The target is the lipid/polyisoprenoid-binding YceI-like domain-containing protein from Pedobacter.

Target sequence: MKYLALIFSIISLPLWLQAQNFKTDKLSVHFYAAAPVADIDALTNSANATLDIKRKEIKVSIAISSFSFKKALMQQHFNEKYIESDKYPMASFKGNFKDDLSNKPDGTYLIYVEGKFNLHGVDVQQVIPCKITLQKNIISVNSTFILNTKDFKIEPPKILGKPIGEKIEVTVNGSLNKVSN

Starting minibinder sequence: NALRERLVRRIRKLQRQLMEIMFRRQRRRRRRRRRRDGNDDDDDDFADALDDADPDDNDDDDDAEDKRDERKIRKLMDKIQKLQKKLRKLSK

Co-folded model of the target and the binder:
């Protein structure tokens, strides 16, 4: 009986690990920066995201090579001159929110995530807004925020003595599915 | 710690304003595309219909609102970035 109770206790430890992880490998991320000559307009639909309700944690990872541009020259310019994708092939974000989503009914909520972006090999702390829509086994996310290329030591080309693409509008959309654990 | 919390609250307020303006800009761009393209089996029609509660929306007003919103977006971006930098200094 004593050894059976110990084994049963060991087996029960993973139960809190089964709670409420949500994942996608199809997160949409859009980078837009207005520029006098040509806008930077990059889209991926294959970013990875996880949301852990108990740990109140969001993680996102993006392969830079997954970004699509309408024009090949703009894609080459982005990869070689802005992000240096051969050296820094991944972008990531890891952050926490304070909201307890396990106790909220289905619906839409605005939360704020404090976390670190890694882009161009540089970590930058930011507070990011996120609209969360709870619907059974799906969590949908929508976020719009800005990044400054100088914070990431990105030196965009200059026209008439001013940097191009200094401020990047980022739009994130996707649905995360509950992980069956 | 009180200063950190005040900065976070102000950042949150400005970010909410930015999201509202960007969402409004997106709705106008969807309506303009739909009117121009003749609604060619776009699954977003239901969302646009819910967003089109204002009968005064037309292309001329949309152009003026786009310019006004772009100015507001730039100002909000600048304010948010300054506050984010201040917050990062407190976290060092």
């Amino acid at each position: 009986m004593k050894y059976l109770a110990l084994i049963f206790s060991i087996i029960s430890l993973p139960l809190w690990l089964q709670a409420q992880n949500f994942k996608t490998d199809k997160l949409s991320v859009h980078f837009y920066a207005a520029a006098p000559v040509a806008d930077i307009d990059a889209l991926t639909n294959s970013a990875n995201a996880t949301l852990d309700i108990k740990r109140k944690e969001i993680k996102v990872s993006i392969a830079i090579s997954s970004f699509s541009f309408k024009k090949a020259l703009m894609q080459q310019h982005f990869n070689e001159k802005y992000i240096e994708s051969d050296k820094y092939p991944m972008a990531s974000f890891k952050g926490n929110f304070k909201d307890d989503l396990s106790n909220k009914p289905d619906g839409t909520y605005l939360i704020y995530v404090e976390g670190k972006f890694n882009l161009h090999g540089v970590d930058v702390q930011q507070v990011i807004p996120c609209k969360i829509t709870l619907q059974k086994n799906i969590i949908s996310v929508n976020s719009t925020f800005i990044l400054n290329t100088k914070d990431f030591k990105i030196e965009p080309p200059k026209i008439l003595g001013k940097p191009i693409g200094e401020k990047i509008e980022v739009t994130v959309n996707g649905s995360l599915n509950k992980v069956s654990n | 710690n009180a200063l950190r919390e005040r900065l976070v609250r102000r950042i949150r307020k400005l970010q909410r304003q930015l999201m509202e303006i960007m969402f409004r800009r997106q709705r106008r761009r969807r309506r303009r595309r739909r009117r121009r393209d003749g609604n060619d089996d776009d699954d977003d029609d239901f969302a646009d219909a819910l967003d089109d509660a204002d009968p005064d929306d037309n292309d001329d007003d949309d152009d003026a609102e786009d310019k006004r919103d772009e100015r507001k977006i730039r100002k909000l971006m600048d304010k948010i970035q300054k506050l984010q930098k201040k917050l990062r200094k407190l976290s060092k």

All the structures and binding outcomes described here came from computation, and none was measured.

The first trial made the binder mutation Q84D, and the complex was predicted to form less readily than with the starting design. Q84, on helix 3, had lain against the target's Q126 and V127 and hydrogen-bonded to the backbone of V127. Aspartate is shorter, carries a negative charge and has no amide to donate a hydrogen bond, any of which might matter beside an exposed strand. The variant could not be placed reliably on the target, so the cause remained uncertain. The starting design stayed as the current lead.

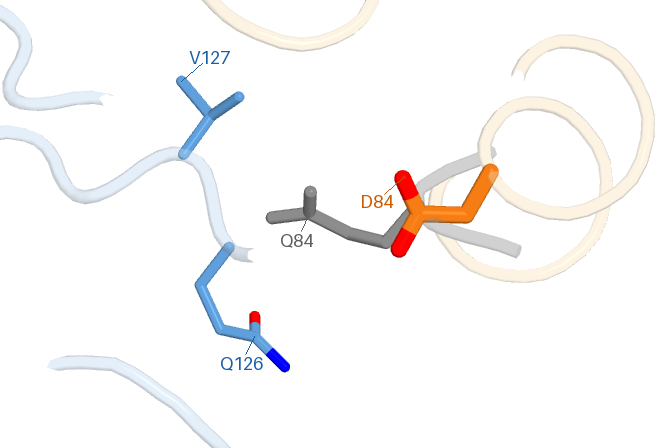
Q84D beside the target's Q126 and V127, with the old side chain in gray, the new one in orange and target residues in blue. In every panel, a dashed line is a polar contact in that particular model; the text follows the consensus of the predictions, so the two can differ.

Predicted binding was also reduced after the second trial, M77L. This methionine on helix 3 had rested on the target's I146, K167 and E169. Leucine is similarly hydrophobic but branches earlier and reaches less far, so it may have covered that patch poorly. There was no trustworthy model of the complex to check this against, and M77 was retained.

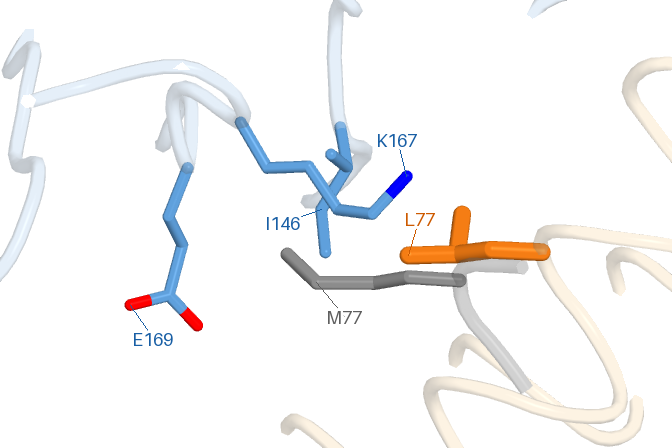
M77L with the target's I146, K167 and E169.

In the Q84R variant of trial 3, the modelled association was much weaker than in the current lead. Arginine can donate hydrogen bonds, as the glutamine did to the target's V127 backbone, but it is considerably longer and positively charged. No dependable pose emerged. Since aspartate had also done badly, I inferred that this spot on the target strand might be unfriendly to charge of either sign, with bulk perhaps adding to the penalty.

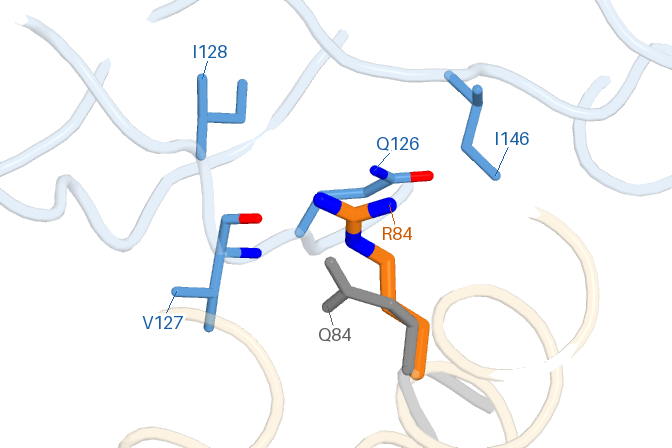
Q84R, with the variant laid onto the earlier design's pose, near the target's Q126, V127, I128 and I146.

Trial 4 gave reason to expect that M22Q would weaken binding. M22, on helix 1, had packed against the target's T144 and E169. Glutamine has about the same reach but replaces the thioether with a polar amide, which is costly to bury without a hydrogen-bonding partner. That suggested a need for a nonpolar side chain here, although the variant's position on the target was too uncertain to confirm it. The mutation was dropped.

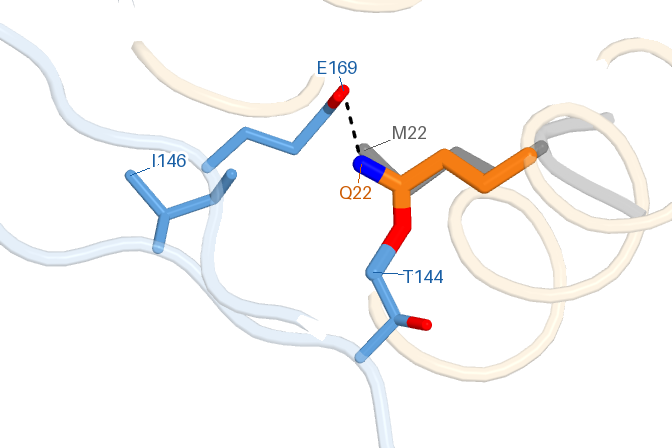
M22Q with the target's T144, I146 and E169.

With Q84N, in trial 5, predicted binding improved greatly over the current lead. The shorter amide gave up the hydrogen bond to the target's V127 backbone and only grazed Q126. The gains appeared on helix 1, where the binder's R12 formed a salt bridge with the target's E114, M19 picked up T144, and M22 picked up I146. A plausible reading was that a smaller residue at 84 let the binder settle more closely onto the strands. It apparently had to be neutral too, because aspartate is nearly the same size and had fared worse than glutamine. Q84N was carried forward in the new lead.

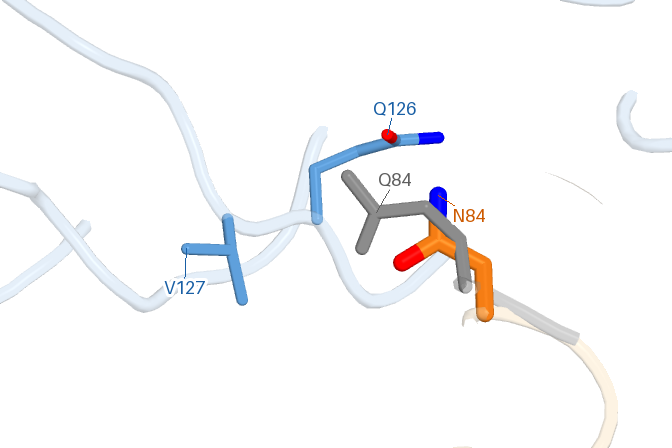
Q84N beside the target's Q126 and V127.

Compared with that lead, the binder carrying Q81D in trial 6 showed a large loss of predicted affinity. Q81, on helix 3, was by then hydrogen-bonded to the target's N148. Aspartate kept a hydrogen bond to N148 and touched K167, but it also brought a negative charge close to the target's D151. On helix 1, the binder's M19 lost the target's K131 and T144, and F23 lost N142. Repulsion and a shorter reach may together have shifted the binder, so preserving the hydrogen bond was not enough. Q81 stayed.

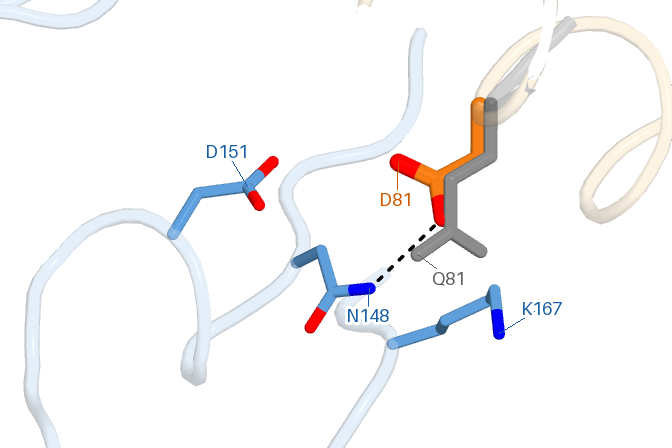
Q81D with the target's N148, D151 and K167.

When the binder took M19I in trial 7, the complex was predicted to form far less readily. M19 had extended from helix 1 across the target's P129, K131 and T144, linking neighboring strands. Isoleucine is shorter, branches at the beta carbon and is less at home in a helix. With no credible pose to inspect, I could only infer that this surface needed methionine's length and flexibility as well as its hydrophobicity. The lead was unchanged.

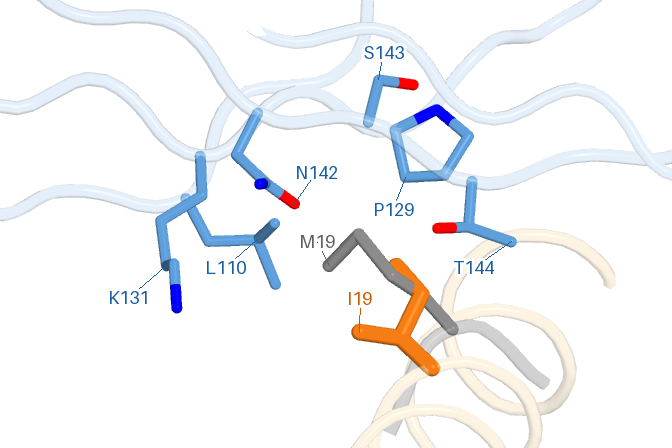
M19I among the target's L110, P129, K131, N142, S143 and T144.

Computed binding fell sharply after R12N, the mutation in trial 8. R12, on helix 1, had packed on the target's Y112, shared a backbone hydrogen bond with it and formed the salt bridge to E114, while sitting near the like-charged K98. Asparagine kept the Y112 interactions and removed the repulsion, but lost the salt bridge. The binder's M19 also exchanged its contacts with the target's K131 and T144 for one with L110. The ion pair thus seemed to be worth more than the cost of approaching K98, perhaps because it held helix 1 in register. R12 was kept.

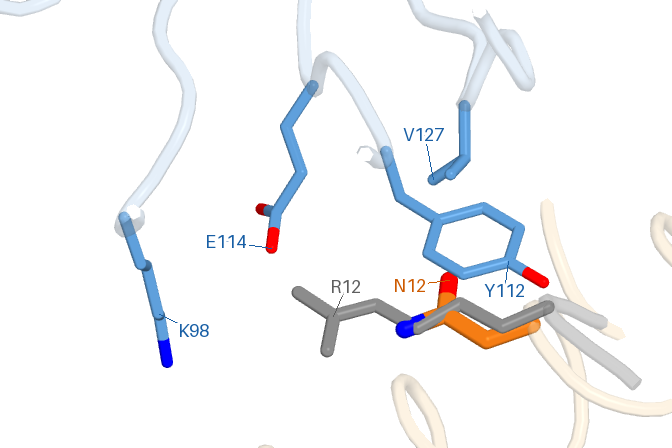
R12N with the target's K98, Y112, E114 and V127.

In trial 9, the R16M variant was modelled as binding more weakly than the current lead. The arginine, also on helix 1, had lain on the target's L110, and methionine looked a reasonable match for such a hydrophobic partner. It did keep that contact, but it added nothing, and the binder's F23 came away from the target's K131. Arginine can pack with its aliphatic stem while leaving its charged tip in water, which may have suited the site better. The contacts explained the loss only in part, and the mutation was discarded.

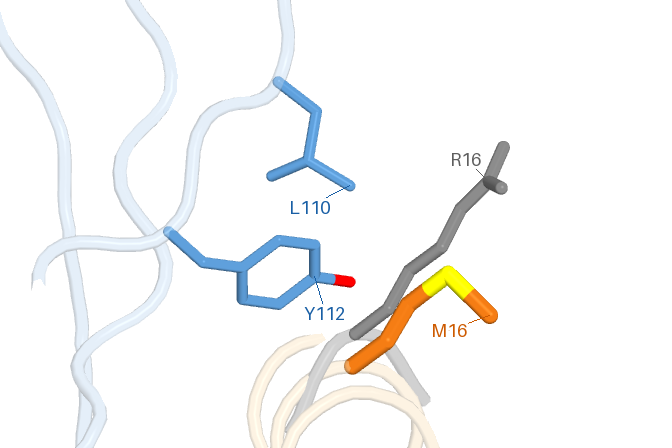
R16M beside the target's L110 and Y112.

There was reason to expect stronger binding from D43N, tested in trial 10. This position lay in a very acidic loop of the binder, and neither aspartate nor asparagine made a lasting contact with the target. Removing a negative charge could have eased repulsion within the loop, but the interface itself offered no explanation. D43N joined Q84N in the current lead.

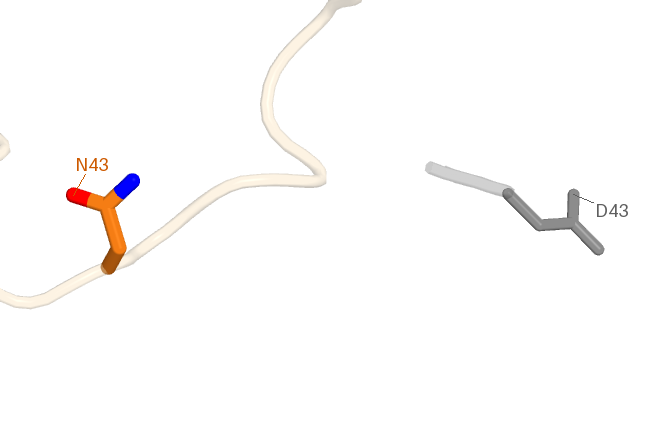
D43N, with the old binder laid onto the new pose and no target residue close enough to be drawn.

With Q81A, in trial 11, predicted binding deteriorated markedly relative to the current lead. Alanine is an excellent helix former, but its methyl group could not replace the hydrogen bond to the target's N148, and it made no persistent contact of its own. Taken with Q81D, this suggested that the position needed both a polar group that could reach N148 and the absence of negative charge near D151. Glutamine supplied both and was retained.

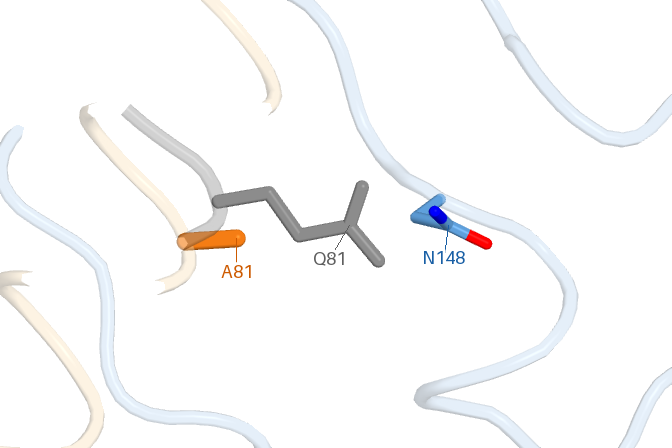
Q81A beside the target's N148.

Against the current lead, the binder carrying L18M in trial 12 showed essentially no change in predicted affinity. Leucine at this helix 1 position packed on the target's I146, and methionine did the same. The contact appeared to need a medium-sized hydrophobic group without being particular about its shape, in contrast to neighboring position 19. With no advantage to the change, L18 stayed.

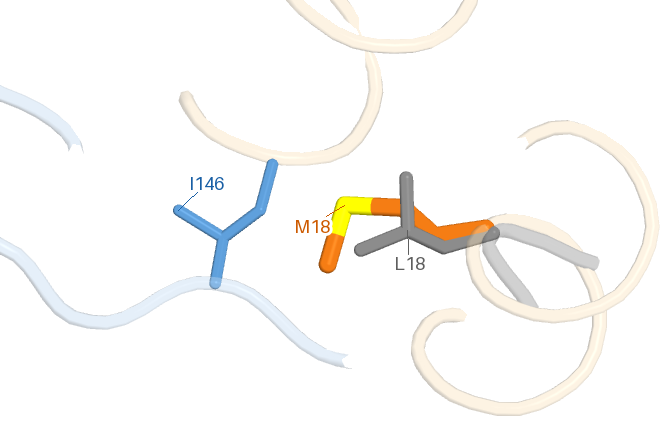
L18M beside the target's I146.

Once the binder had R88Y, in trial 13, the complex was expected to form much less readily. R88, near the end of helix 3, had made a salt bridge with the target's D151. Tyrosine cannot supply the positive charge, and it puts a rigid ring in place of a flexible chain. Loss of the ion pair was the likeliest cause, though the variant did not dock convincingly enough to separate charge from shape. The arginine was kept.

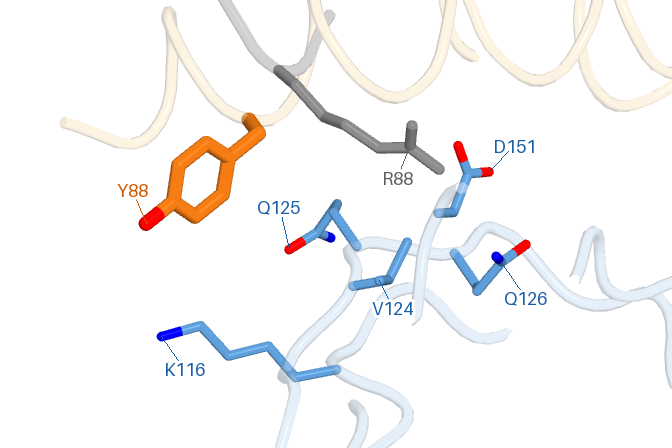
R88Y with the target's K116, V124, Q125, Q126 and D151.

Modelled binding was greatly reduced after M22K in trial 14. In the current lead, M22 lay over the target's T144, I146 and E169. Lysine might in principle have paired with E169, but it would also have brought a charge onto the hydrophobic I146, and no well-defined complex was obtained. Both polar replacements at 22 had now done worse than methionine, which supported the view that its job was nonpolar packing, even beside an acidic residue. M22 remained.

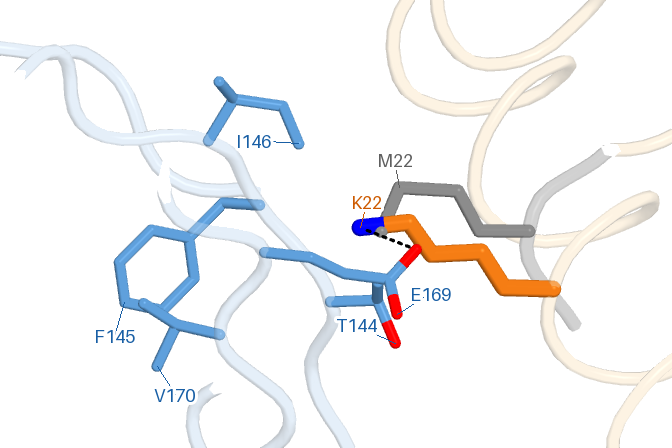
M22K among the target's T144, F145, I146, E169 and V170.

In the L87F variant of trial 15, the predicted interaction was weaker than in the current lead. L87, on helix 3, had only brushed the target's V127, whereas phenylalanine packed along Q125, Q126 and V127. The binder's R88 gained contact with the target's V124 and a hydrogen bond to the Q125 backbone, and M19 reached L110. Farther along helix 1, however, F23 lost the target's S143 and Q26 lost its hydrogen bond to T171. The ring may have tipped the binder toward one side of the site at the expense of the other. It was not carried forward.

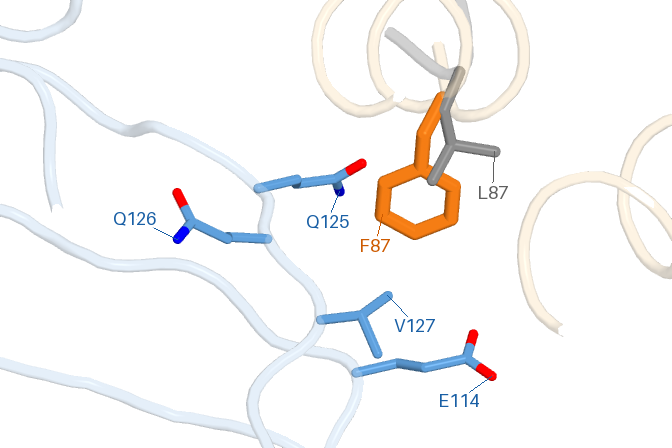
L87F with the target's E114, Q125, Q126 and V127.

Trial 16 gave grounds to expect that M77F would strengthen binding. Phenylalanine kept the methionine's contacts with the target's I146 and K167 and extended them to N148 and E166, although the binder's E70 lost a salt bridge with K167. A broad, flat ring can cover an isoleucine and the aliphatic parts of nearby polar residues together, and that seemed to outweigh the lost ion pair. This also fitted the earlier result with leucine, which offered less reach. M77F was kept.

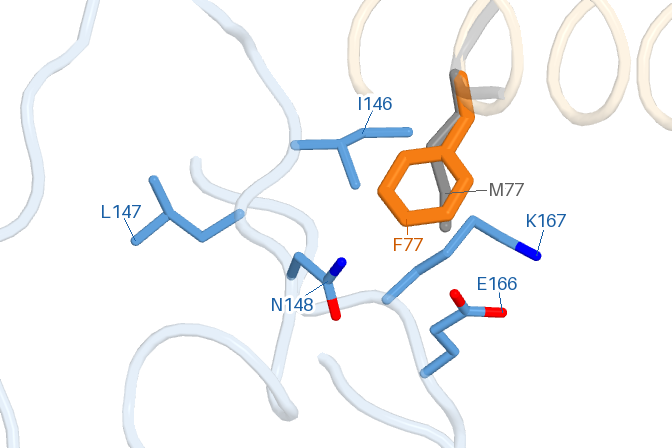
M77F with the target's I146, L147, N148, E166 and K167.

The best design overall therefore carried D43N, M77F and Q84N. It was predicted to bind far better than the starting design, and its interface was modelled with confidence.

Final sequence: NALRERLVRRIRKLQRQLMEIMFRRQRRRRRRRRRRDGNDDDNDDFADALDDADPDDNDDDDDAEDKRDERKIRKLFDKIQKLNKKLRKLSK

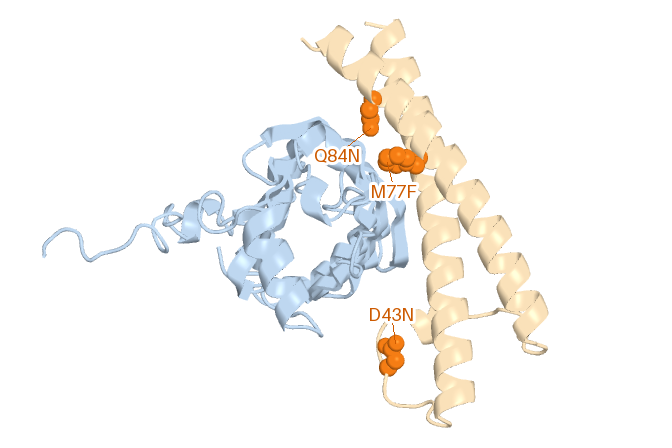
The whole final complex, with the target in pale blue, the binder in pale orange and the side chains that differ from the start as orange spheres.

Taken together, the predictions favored a binder that laid helices 1 and 3 across the target's strands, with nonpolar packing around P129, T144 and I146. That meant flexible methionines at binder positions 19 and 22, leucine or methionine at 18, and an aromatic ring at 77. Around this core they favored arginine at 12 for the target's E114, at 88 for D151 and at 16 over L110, with a neutral glutamine at 81 for N148 and a small neutral amide at 84. Asparagine at loop position 43 helped for reasons that stayed unclear. The binder's R4, I11, Q15, F23, R25 and Q26 also contacted the target but were never varied.

The predictions disfavored polar or charged groups at 22, isoleucine at 19, leucine at 77, an acid or a bare methyl at 81, either charge at 84, and giving up the arginines at 12, 16 or 88. They also argued against a bulky ring at 87, where extra local contact came with a looser hold by helix 1 on the target's S143 and T171.